Interviewer: Which surface of the target does this minibinder cover? The target is 7,8-dihydroneopterin aldolase from a Gammaproteobacteria bacterium.

Target sequence: MRIEIERLRVDATIGAYAEERLIEQTLWLDITLDYEAELATATDTFEHAVDYDALTRRLSAYVKESKFVLIETAAKRCCDFLFESFPVRSVTVVVSKPSALERAETVRAIAQKPDQ

Starting binder, 92 residues: SLGYLLDFLARNGERLKKLLEKDPKNKEKVERHFELFAKQVELFNKKEEIKAKIKSGEDVEKNKKEKAKLLKQMAIIFMEMFKLIQEVKASS

Folding the sequences together gives this model.
């Protein structure tokens, strides 16, 4: 089973410049989860072992509280956080910072757990 | 394979032990987690044996029913363990 959460909006402190440390900027998170559906189908119940509402709330809070400097660090730490917190086979996190470069629409950092 | 779920439970079990070293108030919940972990390992091993019998063609219909029963037991125990992990982390 694969679940994709597209364009989760998180307004958080991100960046190394002094002015960036004082403000929030929009980050877009794309999350891919892989897990076995075998247990969920065995109970034929609405199970919340991977509760997407809880996942997005907790991840958003984690990013806001962390005040990351680098989007590379944010992507890696978000993957670590999700992989520890939820019963998934694998997780991929893409962190997009559209304000990072004047001449580019966005910059993305991609991390996954387990590491390849 | 459901092996990654055992890995998840084991990693969180080690985290719970570390939290208990700082604050023992969740001792009973952590002990319950490890009791249930031992049961999950037992159920996982039984499920793997039944899976092999099904693959070899041994009593396929009977073994499919038994596999479904084991999966249901594993799911129920997993949900209790996941709840325990969340409760200990939230109160620590």
């Amino acid at each position: 089973m694969r679940i994709e959460i597209e364009r989760l909006r998180v307004d958080a402190t991100i960046g190394a410049y002094a002015e960036e440390r004082l403000i929030e900027q929009t980050l877009w998170l794309d999350i891919t989860l892989d897990y076995e559906a075998e247990l969920a189908t065995a109970t034929d119940t609405f199970e919340h072992a991977v509760d997407y509402d809880a996942l997005t709330r907790r991840l958003s809070a984690y990013v806001k509280e962390s005040k990351f400097v680098l989007i590379e660090t944010a992507a890696k730490r978000c993957c670590d956080f999700l992989f520890e917190s939820f019963p998934v086979r694998s997780v991929t996190v893409v962190v997009s910072k559209p304000s990072a470069l004047e001449r580019a629409e966005t910059v993305r950092a991609i991390a996954q757990k387990p590491d390849q | 394979s459901l092996g990654y779920l055992l890995d998840f439970l084991a990693r969180n079990g080690e985290r719970l032990k570390k939290l208990l070293e700082k604050d023992p108030k969740n001792k009973e919940k952590v002990e319950r987690h490890f009791e249930l972990f031992a049961k999950q390992v037992e159920l996982f091993n039984k499920k793997e044996e039944i899976k092999a019998k099904i693959k070899s063609g041994e009593d396929v219909e009977k073994n499919k029913k038994e596999k479904a029963k084991l999966l249901k037991q594993m799911a129920i125990i997993f949900m209790e363990m996941f709840k325990l992990i969340q409760e200990v982390k939230a109160s620590s």

Designer: It covers target Tyr35 to Ala49, largely helical, and Phe83 to Arg89, where a helix runs through a loop into a strand. Its first and third helices make most of the contacts. All structures and outcomes here are computed, with no experimental test behind them.

Interviewer: Replacements are always in the binder, and each step is compared with the reference, the best design so far. What about Phe8Trp with Phe82Trp?

Designer: Phe8 rests on target Ser85, Phe86 and Pro87, and Phe82 on Pro87. The pair scores above the start and becomes the reference. Trp8 keeps that packing and hydrogen-bonds to the target backbone at Glu84 and Phe86, while Trp82 also reaches Phe86. Larger rings with a hydrogen-bond donor may suit this loop, though either replacement could be responsible.

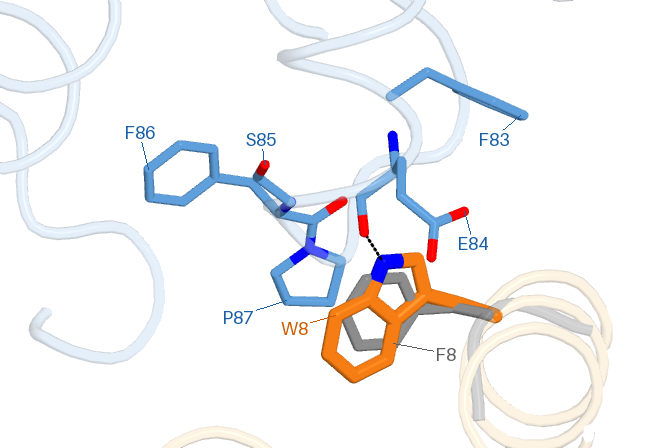
Phe8Trp beside target residues Phe83 to Pro87, with the old side chain gray, the new one orange and the target's residues blue. Here and below, any dashes link polar atoms that lie close in one sampled model; only those that persist from model to model count as bonds in the text.

Interviewer: And Asn12Leu, Glu14Lys, Leu71Ile and Trp82Tyr?

Designer: Asn12 grazes target Glu84, Glu14 has no lasting partner, Leu71 lies against Glu38 and Leu39, and Trp82 against Phe86 and Pro87. This ranks lower. Ile71 keeps only Glu38, Tyr82 shifts to Ala49, and binder Lys67 loses its salt bridge to Glu38. Binder Lys89 also nears target Arg58, a like charge. Any of these could contribute.

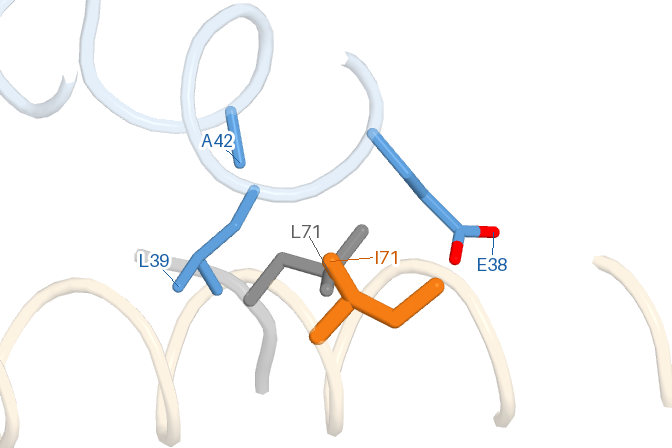
Leu71Ile with target Glu38, Leu39 and Ala42.

Interviewer: What happens with Leu71Gln, Ala75Ser, Phe78Ala and Gln86Leu?

Designer: Leu71 meets target Glu38 and Leu39, Ala75 meets Thr43, Phe78 sits on Phe46 and Pro87, and Gln86 brushes Arg58. The variant scores far below the reference, and the model cannot place it reliably. Removing a ring and adding polar groups plausibly undermines the third helix's hydrophobic face.

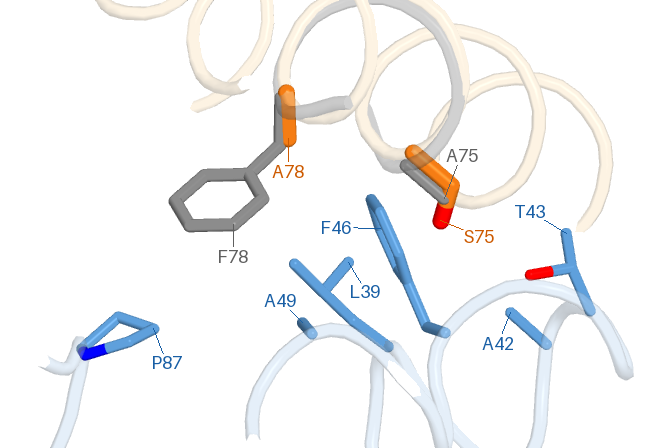
Ala75Ser and Phe78Ala, laid onto the earlier design's pose, near target Leu39, Thr43, Phe46 and Pro87.

Interviewer: How about Arg15Val and Ala75Gly?

Designer: Arg15 forms a salt bridge with target Glu84, and Ala75 contacts Thr43. Together the replacements are predicted to stabilize the complex, and both are kept. Val15 has no stable partner, Gly75 only skims Leu39 and Thr43, and binder Trp82 leaves Phe86 and Pro87 for His48. Glycine may let the helix settle differently, but the contacts give no clear explanation.

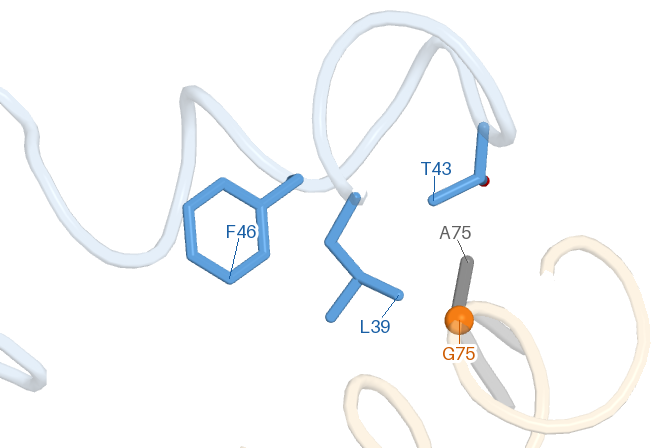
Ala75Gly with target Leu39, Thr43 and Phe46.

Interviewer: Suppose we make Trp8Gln and Trp82Met.

Designer: Trp8 packs and hydrogen-bonds along target Glu84 to Pro87, and Trp82 now lies on His48 and Ala49. The result ranks far lower, with no dependable binding arrangement. Flexible side chains probably cannot substitute for both broad rings.

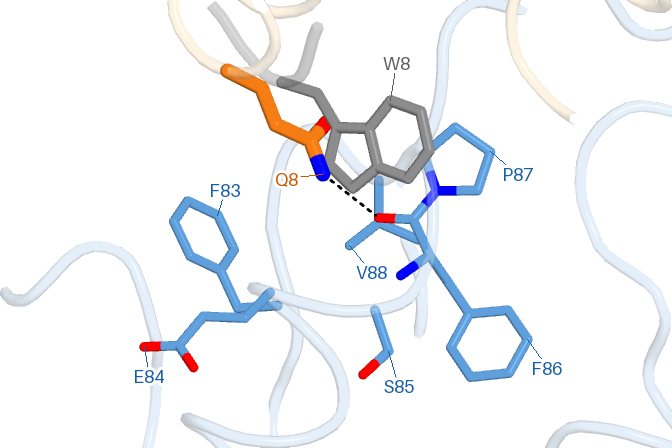
Trp8Gln beside target residues Phe83 to Val88.

Interviewer: What do Gln40Phe and Lys47Tyr do in the second helix?

Designer: Gln40 makes no lasting target contact, and Lys47 hardly reaches Glu38. The ranking is essentially unchanged, so the reference stays. Tyr47 hydrogen-bonds to target Glu38 and Phe40 finds no partner. A bond at the rim may merely replace one to water.

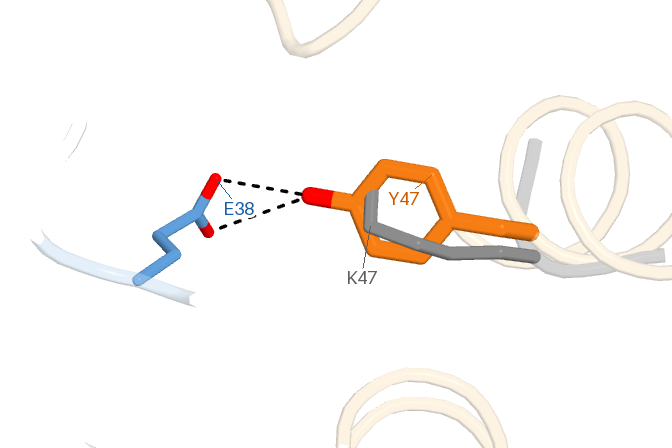
Lys47Tyr with target Glu38.

Interviewer: And Gly75Ala with Trp82Tyr?

Designer: Gly75 skims target Leu39 and Thr43, while Trp82 covers His48 and Ala49. This is computed to be unfavorable. Ala75 presses on Leu39 and Thr43, and Tyr82 touches Ala49 and Pro87, hydrogen-bonding to the Ala49 backbone. Despite those contacts, the added methyl or the smaller ring may fit less well.

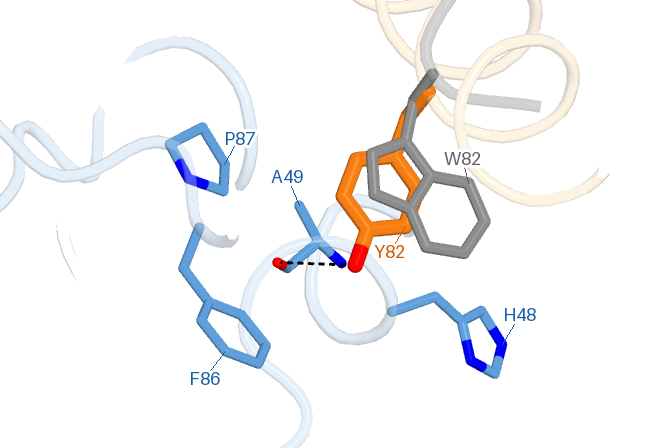
Trp82Tyr with target His48, Ala49, Phe86 and Pro87.

Interviewer: Where do Arg11Phe and Phe78His lead?

Designer: Arg11 leans on target Phe83, and Phe78 on Phe46 and Pro87. The pair scores far below the reference and yields no trustworthy placement. Polar histidine may suit that hydrophobic patch poorly, although losing the arginine could matter too.

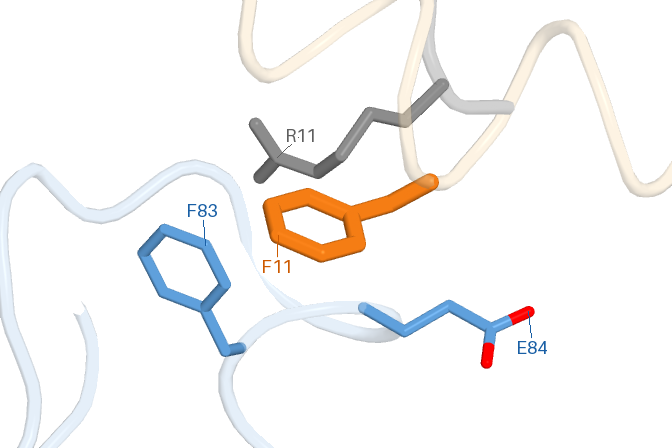
Arg11Phe, laid onto the earlier design's pose, with target Phe83 and Glu84.

Interviewer: What of Ser1Asp, Val15Arg, Leu71Val and Trp82Tyr?

Designer: Ser1 makes a backbone hydrogen bond to target Glu36, Val15 has no partner, Leu71 contacts Glu38, and Trp82 covers His48 and Ala49. The combination ranks lower. Asp1 gains a salt bridge and backbone bond to target Arg89, and Val71 keeps Glu38. But Arg15 does not recover its bridge, Tyr82 holds only Ala49, and binder Asn12 loses its bond to the Glu84 backbone. The losses apparently outweigh the new charge pair.

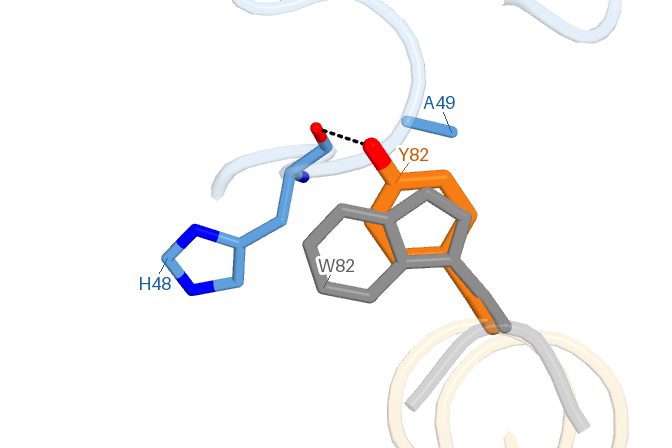
Trp82Tyr with target His48 and Ala49.

Interviewer: How do Trp8Tyr and Leu71Tyr fare?

Designer: Trp8 lines the target's Glu84 to Pro87 stretch, and Leu71 rests against Glu38. They rank far lower, leaving the binder's position uncertain. Tyrosine may fail to reproduce tryptophan's backbone bonds, or be too bulky at 71.

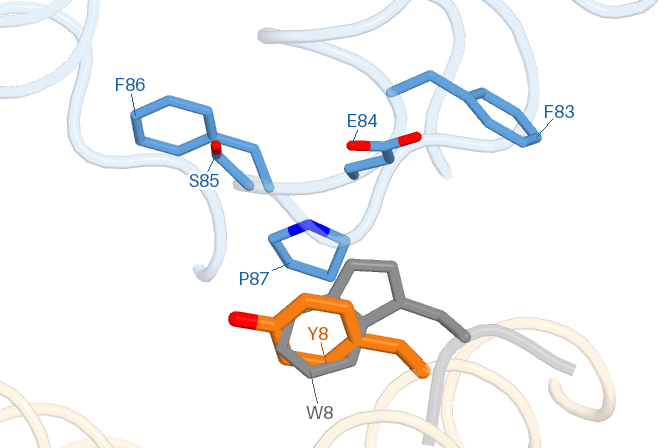
Trp8Tyr beside target residues Phe83 to Pro87.

Interviewer: And Trp8Tyr alongside Lys47Tyr, Met79Glu and Trp82Tyr?

Designer: Trp8 lines that same stretch, Lys47 grazes target Glu38, Met79 lies across Thr45, Phe46 and Ala49, and Trp82 covers His48 and Ala49. This set is computed to be strongly unfavorable. Tyr8 still meets Phe86 and Pro87 but lacks the backbone bonds, and Tyr82 makes only glancing contacts. Tyr47 bonds to Glu38, and Glu79 swaps its packing for a bond to the Phe46 backbone. The new polar contacts seem a poor exchange.

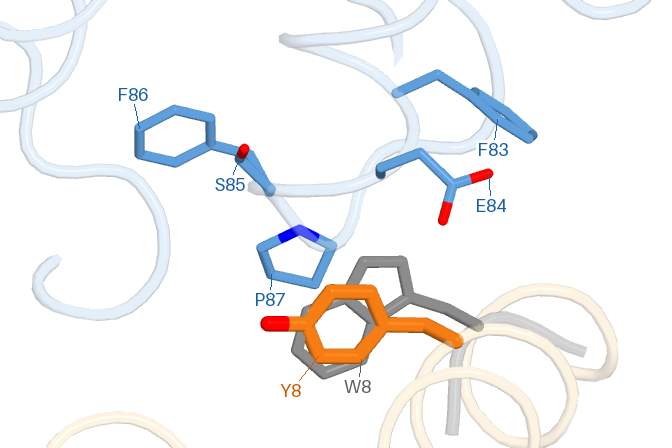
Trp8Tyr with target Phe83, Glu84, Ser85, Phe86 and Pro87.

Interviewer: What about Pro24Gly and Lys47Phe?

Designer: Pro24, in a loop, has no steady partner, and Lys47 grazes target Glu38. The variant scores level with the reference and is not adopted. Gly24 stays uninvolved and Phe47 only brushes Glu38, so both positions seem peripheral here, although binder Leu71 picks up Leu39 and Ala42.

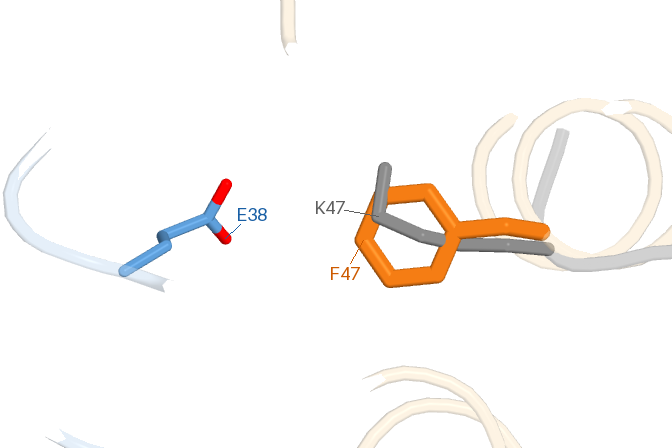
Lys47Phe with target Glu38.

Interviewer: And Tyr4Leu with Trp82Tyr?

Designer: Tyr4 nestles among target Tyr35, Glu36, Val88 and Arg89, hydrogen-bonding to the Glu36 backbone, while Trp82 covers His48 and Ala49. The pair is predicted to destabilize the complex greatly, and no reliable arrangement emerges. Other Tyr82 variants keep a defined position, so suspicion falls on leucine, which lacks both ring and hydroxyl.

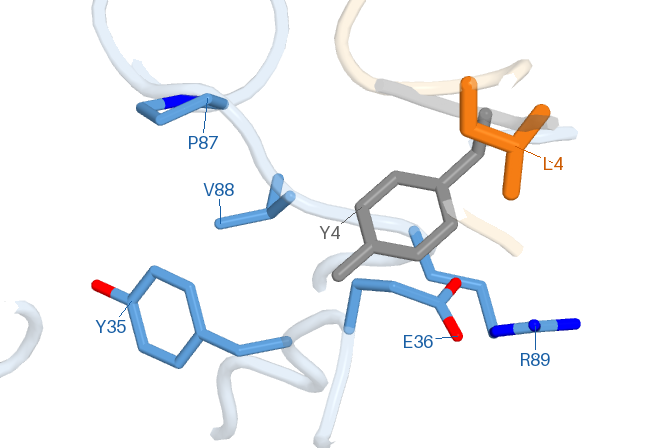
Tyr4Leu with target Tyr35, Glu36, Pro87, Val88 and Arg89.

Interviewer: What comes of Asn12Gln, Gln40Phe, Ile77Asn and Lys83Ser?

Designer: Asn12 hydrogen-bonds to the target's Glu84 backbone, and the others have no lasting target contact. This step ranks higher and becomes the reference. Gln12 keeps the bond and the other new residues stay off the target, while binder Trp8 releases Ser85 and Trp82 releases His48. The contacts do not account for the gain.

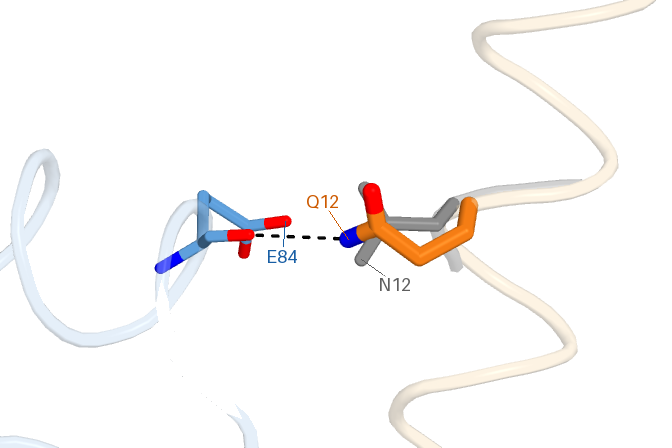
Asn12Gln with target Glu84.

Interviewer: How about Arg11Tyr, Lys47Leu, Lys67Ser and Lys72Phe?

Designer: In this reference, Arg11 rests on target Phe83 and forms a salt bridge with Glu84, Lys47 and Lys67 both pair with Glu38, and Lys72 brushes Ala42. The variant scores below it. Tyr11 lies against Glu84 and Phe72 against Thr43, but Leu47 and Ser67 disengage, and binder Met79 loses Phe46 and Ala49. Binder Lys51 steps in at Glu38, yet removing positive charge beside these glutamates probably costs more.

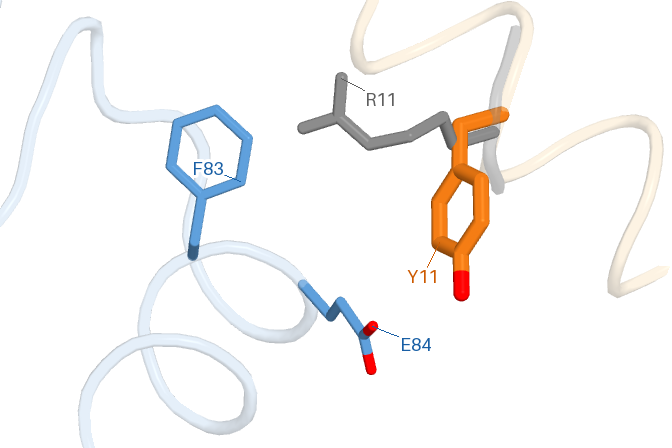
Arg11Tyr with target Phe83 and Glu84.

Interviewer: And Leu2Val with Gly75Leu?

Designer: Leu2 contacts target Glu36 and Leu39, and Gly75 skims Leu39 and Thr43. These are computed to be unfavorable. Val2 keeps only Glu36. Leu75 reaches Leu39, but binder Leu5 loses Pro87 and Lys67 its bridge to Glu38. Bulk at 75 may nudge the binder aside, and valine may be too short.

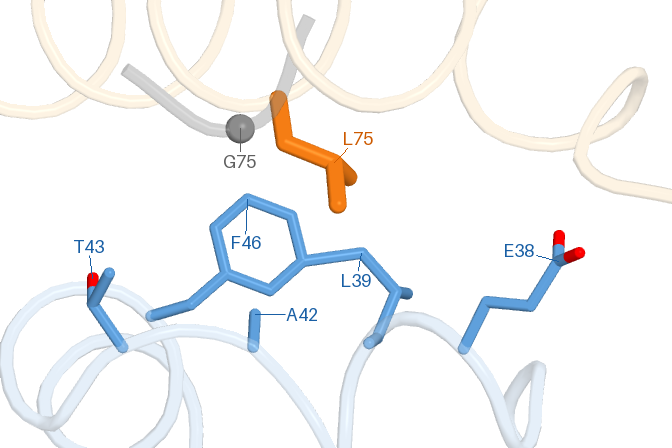
Gly75Leu with target Glu38, Leu39, Ala42, Thr43 and Phe46.

Interviewer: Which design comes out best overall?

Designer: The one carrying Phe8Trp, Asn12Gln, Arg15Val, Gln40Phe, Ala75Gly, Ile77Asn, Phe82Trp and Lys83Ser. It ranks far higher than the start, with a confidently predicted interface.

Final sequence: SLGYLLDWLARQGEVLKKLLEKDPKNKEKVERHFELFAKFVELFNKKEEIKAKIKSGEDVEKNKKEKAKLLKQMGINFMEMWSLIQEVKASS

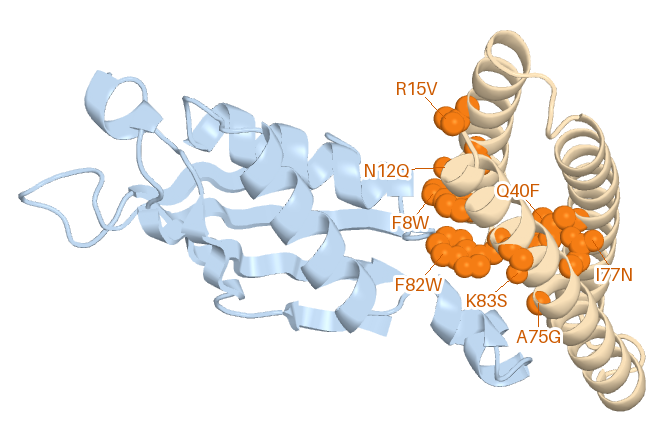
The whole final complex, with the target pale blue, the binder pale orange and side chains differing from the start as orange spheres.

Interviewer: So what does this target want from a binder?

Designer: The predictions favor hydrophobic packing around target Pro87, from binder Leu5, Trp8, Phe78 and Trp82. Trp8 and Tyr4 pair their rings with hydrogen bonds to the target backbone, and Gln12 adds such a bond at Glu84. Binder Leu2, Leu71 and Met79 extend the packing over target Glu36 to Ala49, with glycine preferred at 75. At the edges, binder Arg11 complements target Glu84, and Lys47 and Lys67 complement Glu38, though position 47 is tolerant in earlier steps.

The predictions disfavor smaller side chains at binder positions 4, 8, 78 and 82, added bulk at 75, charge at 79, and stripping several positive charges at once. Because every step combines replacements, these preferences are inferences rather than isolated effects.